A leucine in the N-terminal helix of HypA, a hydrogenase maturation factor from Enterobacterales, lay at the heart of the site addressed by a 79-residue minibinder. All structures and binding outcomes described here were predicted by computation, and none was measured.

Target sequence: MHELSLCLNMVELIEQQARLHGAQKVTQVWLELGALACIEEQALRFSFASATRGTLAENSELRLSHLPALAWCWDCSHSVQIEKHTSPCPLCGGRKLSIETGESLRIKQLEIE

Starting binder sequence: SFEEEFYAIMREGFEKAKNGESKEEVLKYYGEKLIKLLKENGFSDSDIDLLLEFLYIAVKTGDEQFVEDGLEYLKMLLQ

Structure prediction before any mutation:
Amino acid sequence: MHELSLCLNMVELIEQQARLHGAQKVTQVWLELGALACIEEQALRFSFASATRGTLAENSELRLSHLPALAWCWDCSHSVQIEKHTSPCPLCGGRKLSIETGESLRIKQLEIE
Amino acid sequence: SFEEEFYAIMREGFEKAKNGESKEEVLKYYGEKLIKLLKENGFSDSDIDLLLEFLYIAVKTGDEQFVEDGLEYLKMLLQ
Repeated sequence: MHELSLCLNMVELIEQQARLHGAQKVTQVWLELGALACIEEQALRFSFASATRGTLAENSELRLSHLPALAWCWDCSHSVQIEKHTSPCPLCGGRKLSIETGESLRIKQLEIE
Repeated sequence: SFEEEFYAIMREGFEKAKNGESKEEVLKYYGEKLIKLLKENGFSDSDIDLLLEFLYIAVKTGDEQFVEDGLEYLKMLLQ
């Protein structure tokens, strides 16, 4: 996973949204981190600090929420929680899974001034 | 020292790109040197990937602060 590039892209979006609302500073950024996003938290926090330097989001508080990954199992017709891309269905052991959620990192909320 | 060798690779790549050498050629040459150094010193693929991103972004943007951030991250990994 490319945490620095991801954070640089996020900061562009954050600044666009903050400016549209006339904000002078972003004080908090709340991210949702999917269980399958393959993102290491320490790397993400460092990359965020690096990417925000000199922007409206510099020194903002980064809050992380972890989201479970859900997949549809075609073998037993259930939506199930999985921990890894390679996990079998925990209900039936089947491997025909379509991931529904939990693969991404997204911005949940911004606090602005 | 290892930190000094890491920094030298990052710095030389940055300076050459800033001085007009092809960014693609600089990234290939110094990226390969950085990967080799880090693998020889037992760094994980995920840590190597992030350290390479600091080189890539420093070269692409011309912002030397990303070279310094890369060194800072390396130092955190060595603690």

The binder presented helices 3 and 4 to this leucine, target Leu4, and to a nearby helix bearing target Ala43, Phe46 and Ser50, followed by Arg53 in a loop. Each candidate edited the reference, meaning the best binder so far, initially the starting design.

Candidate 1 combined L50R and Y73V. Binder Leu50 had rested against target Ala43, and binder Tyr73 against Ala43 and Phe46. The candidate was inferior by the score. Arg50 reached target His2 and formed a salt bridge with Glu3, while Val73 retained only Phe46. The new charge pair may not have compensated for uncovering Ala43.

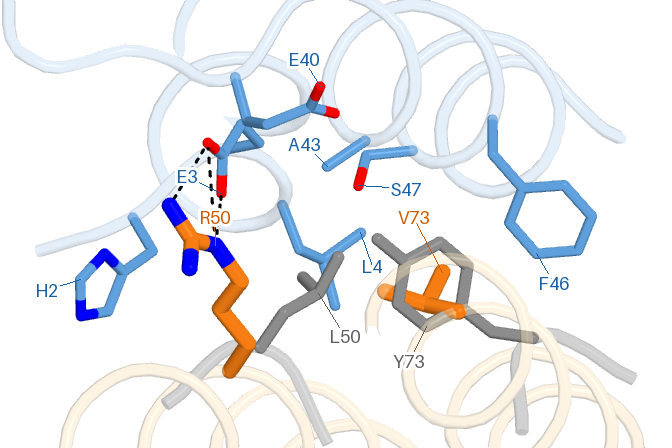
L50R and Y73V near target Glu3, Ala43 and Phe46, with old side chains in gray, new ones in orange and target residues in blue. Each close-up shows one of several predicted models, with close polar atoms joined by dashes; the description keeps to bonds found in a majority of the models.

Candidate 2 carried L50Y and E53D. Beside the Leu50 contact with target Ala43, binder Glu53 had touched target His2 and Leu4 and hydrogen-bonded to the backbone of Glu3, Leu4 and Ser5 and to the Ser5 side chain. By the score, the result was far inferior. Tyr50 gained hydrogen bonds to target Ser47 and the Ala43 backbone, but Asp53 kept only His2 and a bond to Ser5. Aspartate was probably too short to reach the exposed backbone amides that start the target helix, although the tyrosine may also have contributed.

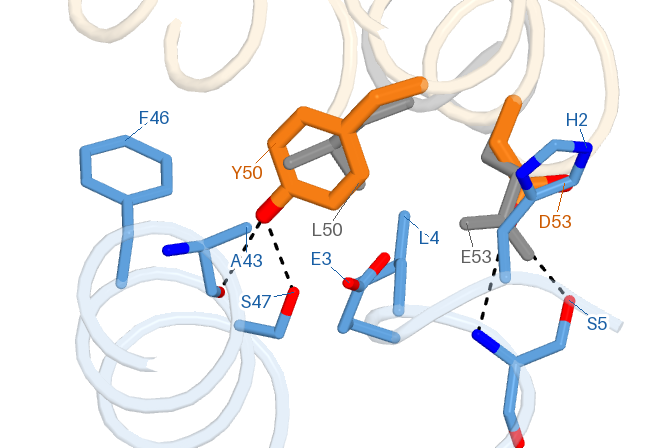
L50Y and E53D beside target His2, Glu3, Leu4, Ser5, Ala43 and Ser47.

Candidate 3 introduced L27I and E32A in binder helix 2, where neither residue had made lasting contact with HypA. It proved superior by the score and became the reference. Both positions remained outside the interface, but binder Leu50 now also touched target Leu4. A small adjustment of the helical bundle could account for this, with neither edit separately creditable.

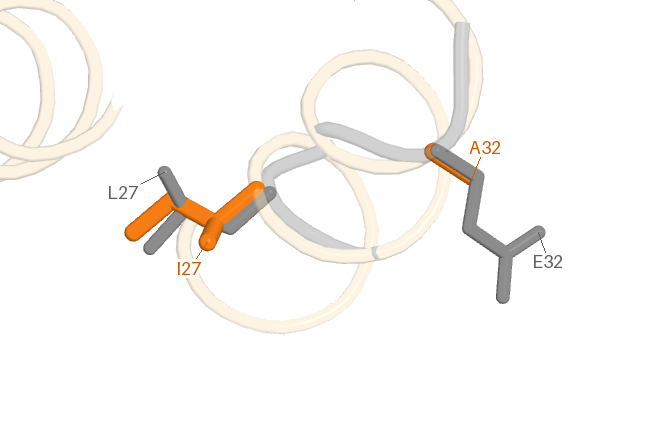
L27I and E32A, with no target residue close enough to be drawn.

Candidate 4 paired K18M in helix 1 with D47N in helix 3, both at positions without persistent target contact. The score placed it inferior to the reference. The new side chains also stayed clear of HypA, and binder Leu50 lost its contact with target Leu4, suggesting an indirect effect on how the binder sat.

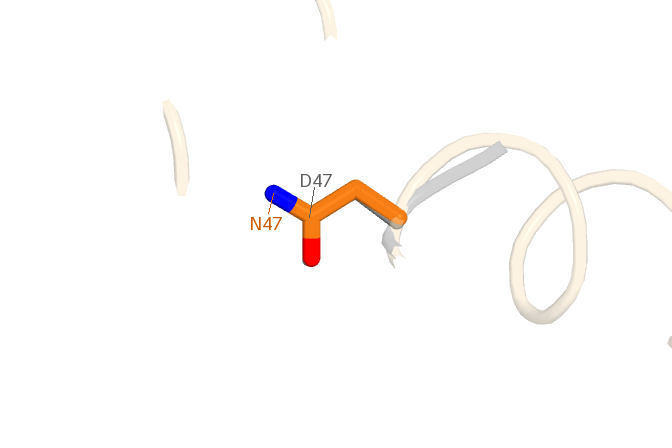
D47N, with no target residue near enough to appear.

Candidate 5 contained D49N and Q65A. Binder Asp49 had grazed target Met1, and binder Gln65 had lain against target Arg53. This pair was inferior by the score. Asn49 made no lasting contact and Ala65 only brushed Arg53, so thinner coverage of both edges of the site was a possible cause.

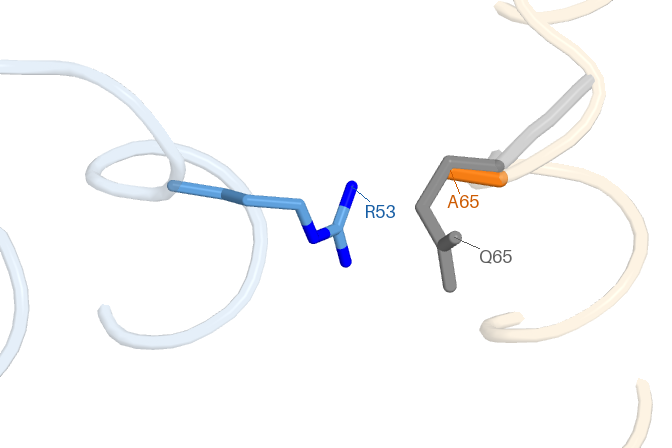
Q65A next to target Arg53.

In candidate 6, L50F and F66N replaced two binder residues that touched target Leu4, with Leu50 also meeting Ala43. The score was far inferior, and the binder could not be placed reliably. A bulkier ring at position 50 may have crowded the interface, while a polar asparagine at 66 would have removed hydrophobic cover from Leu4.

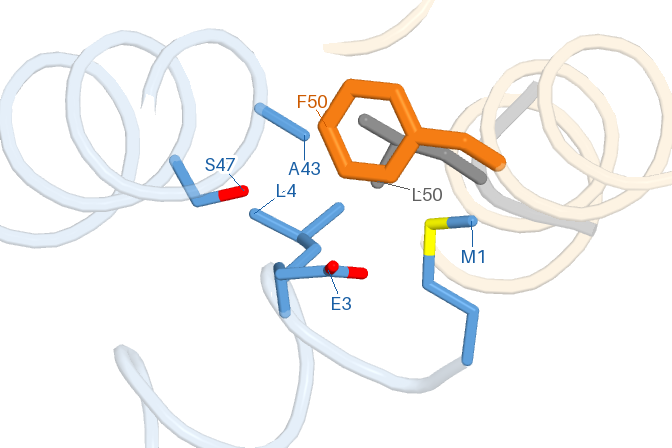
L50F among target Met1, Glu3, Leu4, Ala43 and Ser47.

Candidate 7 made the edits D69E and L77M. Binder Asp69 had formed a hydrogen bond with target Ser50 and a salt bridge with Arg53, whereas Leu77 had no regular partner. It emerged far inferior by the score. Glu69 preserved both polar interactions and also pressed against target Phe46 and Ser50, Met77 grazed Gln42, and binder Asp63 gained a salt bridge to Arg53. These contacts did not explain the decline.

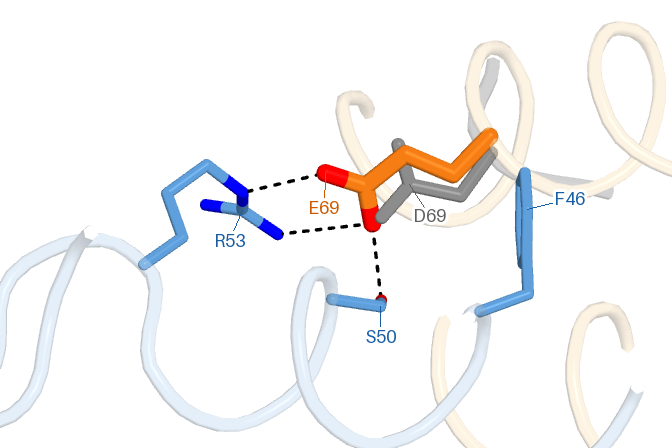
D69E facing target Phe46, Ser50 and Arg53.

Candidate 8 joined F54D with I57L. Binder Phe54 had spanned target Leu4 and Phe46, and binder Ile57 had contacted Leu4 and Leu8. Far inferior by the score, the candidate yielded no dependable binding arrangement. Burying a carboxylate between hydrophobic side chains would be costly, making Asp54 a plausible cause, though Leu57 could not be excluded.

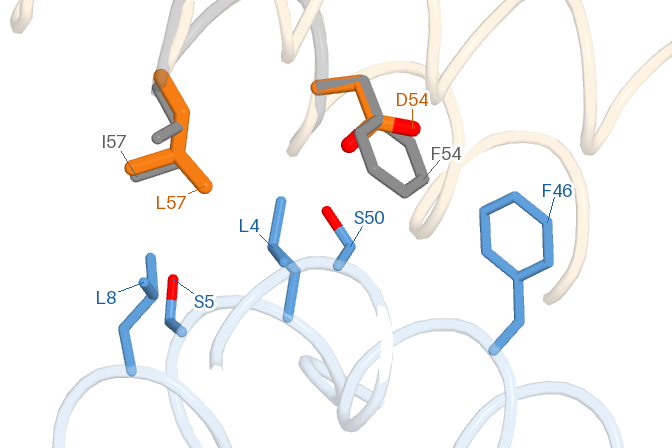
F54D and I57L laid onto the reference pose, near target Leu4, Leu8 and Phe46.

Candidate 9 comprised E53Q, I57R, Y73F and M76E. Binder Glu53 had bonded to the start of the target's first helix, Ile57 had met target Leu4 and Leu8, Tyr73 had covered Ala43 and Phe46, and Met76 had touched Gln42 and Phe46. The outcome was far inferior by the score, with the binder's position left uncertain. Two hydrophobic contact residues had become charged and the helix-capping carboxylate neutral, any of which could have mattered.

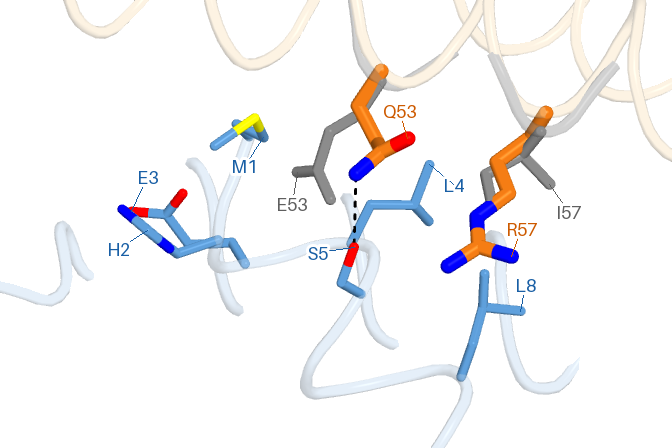
E53Q and I57R near target His2, Glu3, Leu4, Ser5 and Leu8.

Candidate 10 brought together E15N, I35T, I57V and E72Q. Binder Glu15 and Ile35 had lain outside the interface, Ile57 against target Leu4 and Leu8, and Glu72 against Phe46. The combination was superior by the score, and all four edits passed into the reference. Val57 and Gln72 kept the same partners, and the other two positions still had none. A smaller branched side chain may have fitted the leucines better, and a neutral amide may have suited the aromatic ring, but the contacts did not identify the source of the gain.

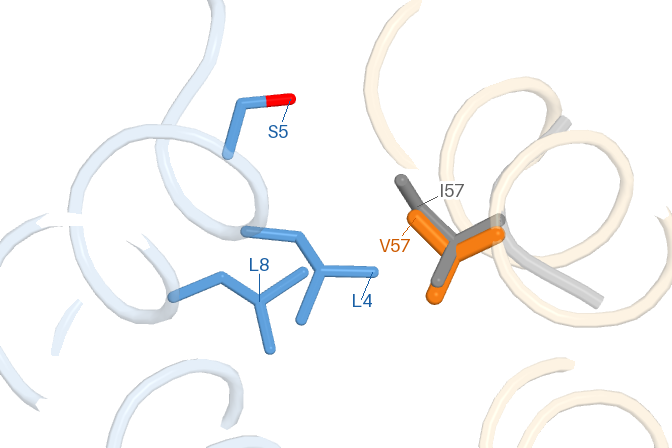
I57V beside target Leu4, Ser5 and Leu8.

Candidate 11 consisted of E53H, V57M, D69Y and Q72V. Binder Glu53 had capped the target's first helix, Val57 had touched Leu4 and Leu8, Asp69 had engaged Ser50 and Arg53, and Gln72 had met Phe46. It scored as far inferior, and no reliable complex emerged. Replacing both acidic anchors with rings probably disrupted the polar contacts that oriented the binder, although no edit was isolated.

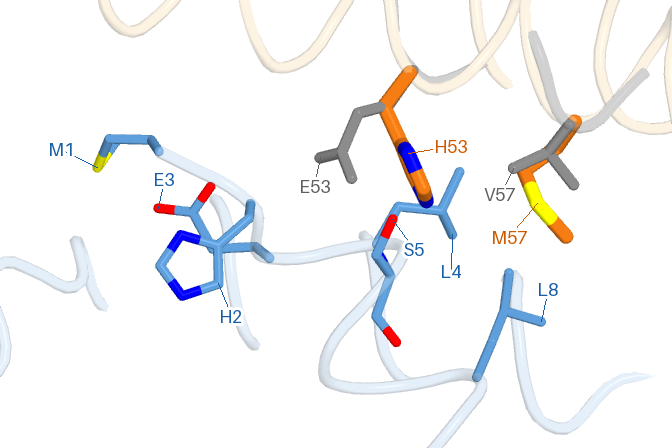
E53H and V57M superposed on the reference pose, near target His2, Glu3, Leu4, Ser5 and Leu8.

Candidate 12 combined D49N, at the binder residue that skimmed target Met1, with L77I, at one lacking a steady partner. The score was essentially unchanged, and the reference was retained. Asn49 still skimmed Met1, Ile77 lightly touched target Gln42, and binder Phe54 added a contact with Ser50. These peripheral positions appeared to tolerate conservative replacements.

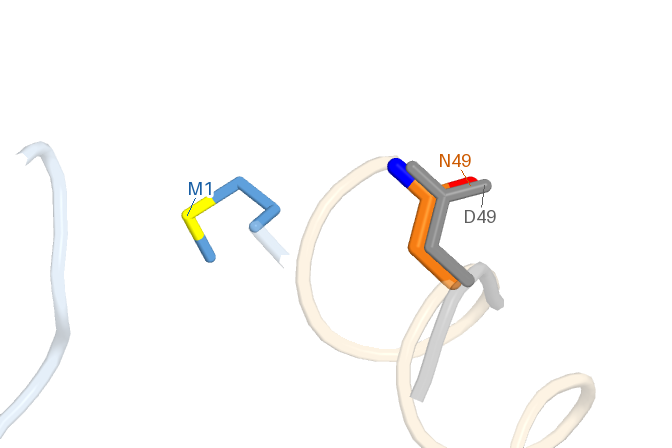
D49N next to target Met1.

Candidate 13 carried L50V, F54W, V57L and Y73L. Binder Leu50, Phe54 and Val57 had surrounded target Leu4, and Tyr73 had lain over Ala43 and Phe46. By the score it was far inferior, and its placement was unresolved. Since the replacements were all hydrophobic, the result suggested that this surface required particular side-chain shapes as well.

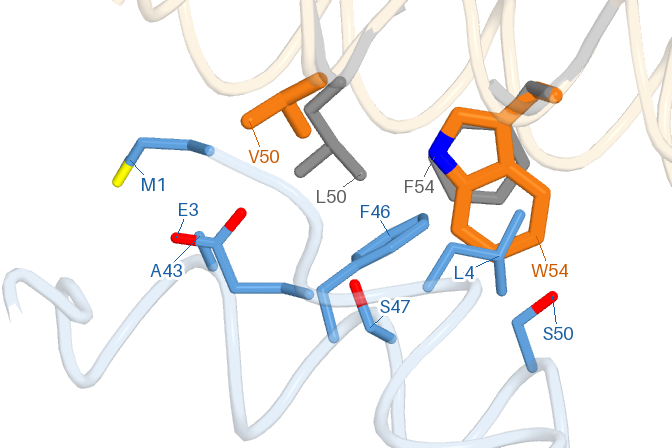
L50V and F54W laid onto the reference pose, around target Leu4, Ala43, Phe46 and Ser50.

Candidate 14 introduced S46A, L50Q, V57R and M76K. Binder Ser46 had contacted target Met1, Leu50 and Val57 had flanked Leu4, and Met76 had met Gln42 and Phe46. The score marked it as far inferior, with no trustworthy docking geometry. Polar or charged groups at three hydrophobic contact positions likely matched the target's nonpolar surface poorly.

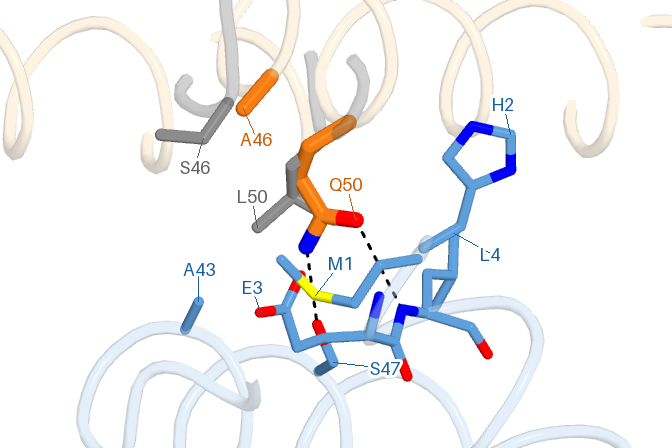
S46A and L50Q near target Met1, Glu3, Leu4 and Ala43.

Candidate 15 contained F54L, D63T, F66H and D69T. Binder Phe54 and Phe66 had both contacted target Leu4, loop residue Asp63 had grazed Arg53, and Asp69 had bonded to Ser50 and Arg53. This set was far inferior by the score, and the binder found no well-defined position. Reduced hydrophobic cover on Leu4 and the loss of negative charge near Arg53 were both plausible reasons.

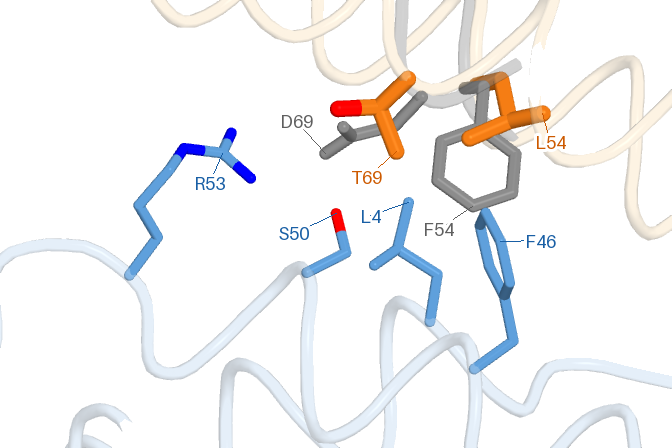
F54L and D69T overlaid on the reference pose, beside target Leu4, Phe46, Ser50 and Arg53.

Candidate 16 paired V57L with D69E, lengthening the binder residues that met target Leu4 and Leu8 and target Ser50 and Arg53, respectively. The pair was far inferior by the score. Leu57 kept both leucine contacts, while Glu69 again held its polar partners and reached Phe46, and binder Asp63 again paired with Arg53. The parallel with candidate 7 suggested that the extra methylene at position 69 was unfavorable despite the preserved bonds, although D69E was never tested alone.

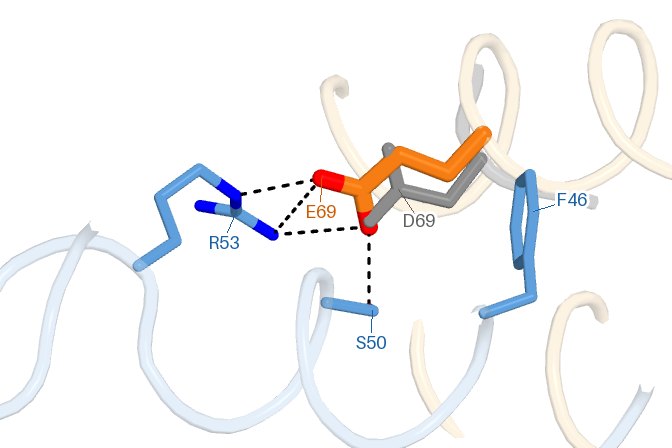
D69E alongside target Phe46, Ser50 and Arg53.

Candidate 17 made the edits Y56A and Q65A. Binder Tyr56 had no sustained target contact, and Gln65 had rested on target Arg53. The candidate was comparable by the score and did not replace the reference. Ala56 remained out of contact, Ala65 only brushed Arg53, and binder Phe54 gained target Ser50. Neither original side chain seemed essential here. Together with candidate 12, this left the decline in candidate 5 attributable to neither D49N nor Q65A alone.

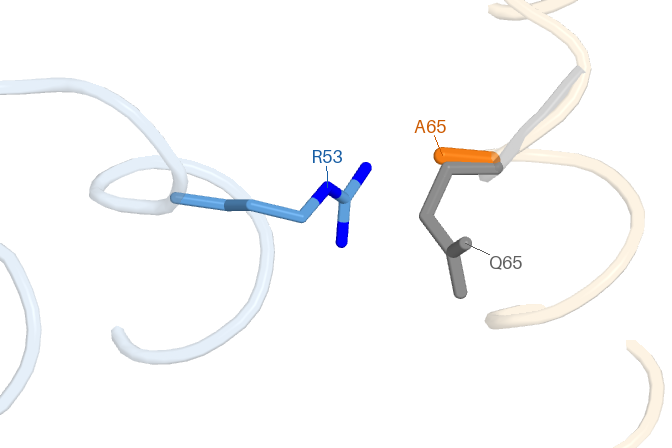
Q65A beside target Arg53.

The best design overall was candidate 10, which carried E15N, L27I, E32A, I35T, I57V and E72Q. It was far superior to the starting design by the score, and its interface was predicted with confidence.

Final binder sequence: SFEEEFYAIMREGFNKAKNGESKEEVIKYYGAKLTKLLKENGFSDSDIDLLLEFLYVAVKTGDEQFVEDGLQYLKMLLQ

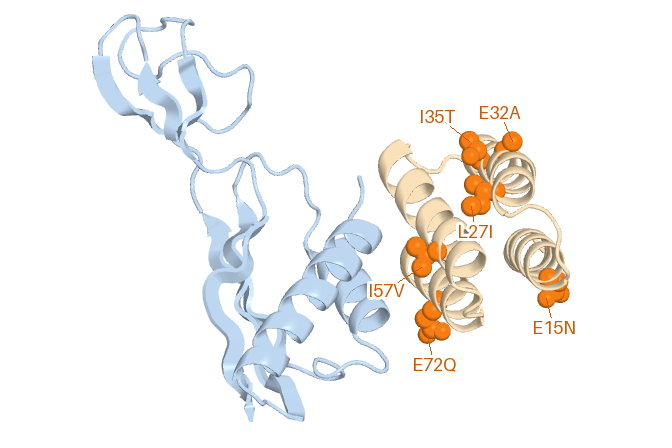
The final complex, with HypA in pale blue, the binder in pale orange and side chains that differ from the start as orange spheres.

The predictions favored a closely fitted hydrophobic face between two acidic anchors. Binder Leu50, Phe54, Val57 and Phe66 enclosed target Leu4, with a compact branched residue at 57 also meeting Leu8. Binder Phe54, Tyr73 and Met76, joined by a neutral Gln72, covered target Phe46, and Leu50 and Tyr73 covered Ala43. The preferred anchors were a glutamate at binder position 53, long enough to reach the backbone of target Glu3 to Ser5, and a short aspartate at 69 for target Ser50 and Arg53.

The predictions disfavored candidates that changed the length or charge of either anchor, put polar groups into the hydrophobic face, or substantially reshaped it, even when new hydrogen bonds or salt bridges appeared. Binder positions 49, 56, 65 and 77 were more permissive in the final background, and the gains came with modest interface edits and changes away from the target. Because edits were always made in groups, these preferences for individual positions remained inferences.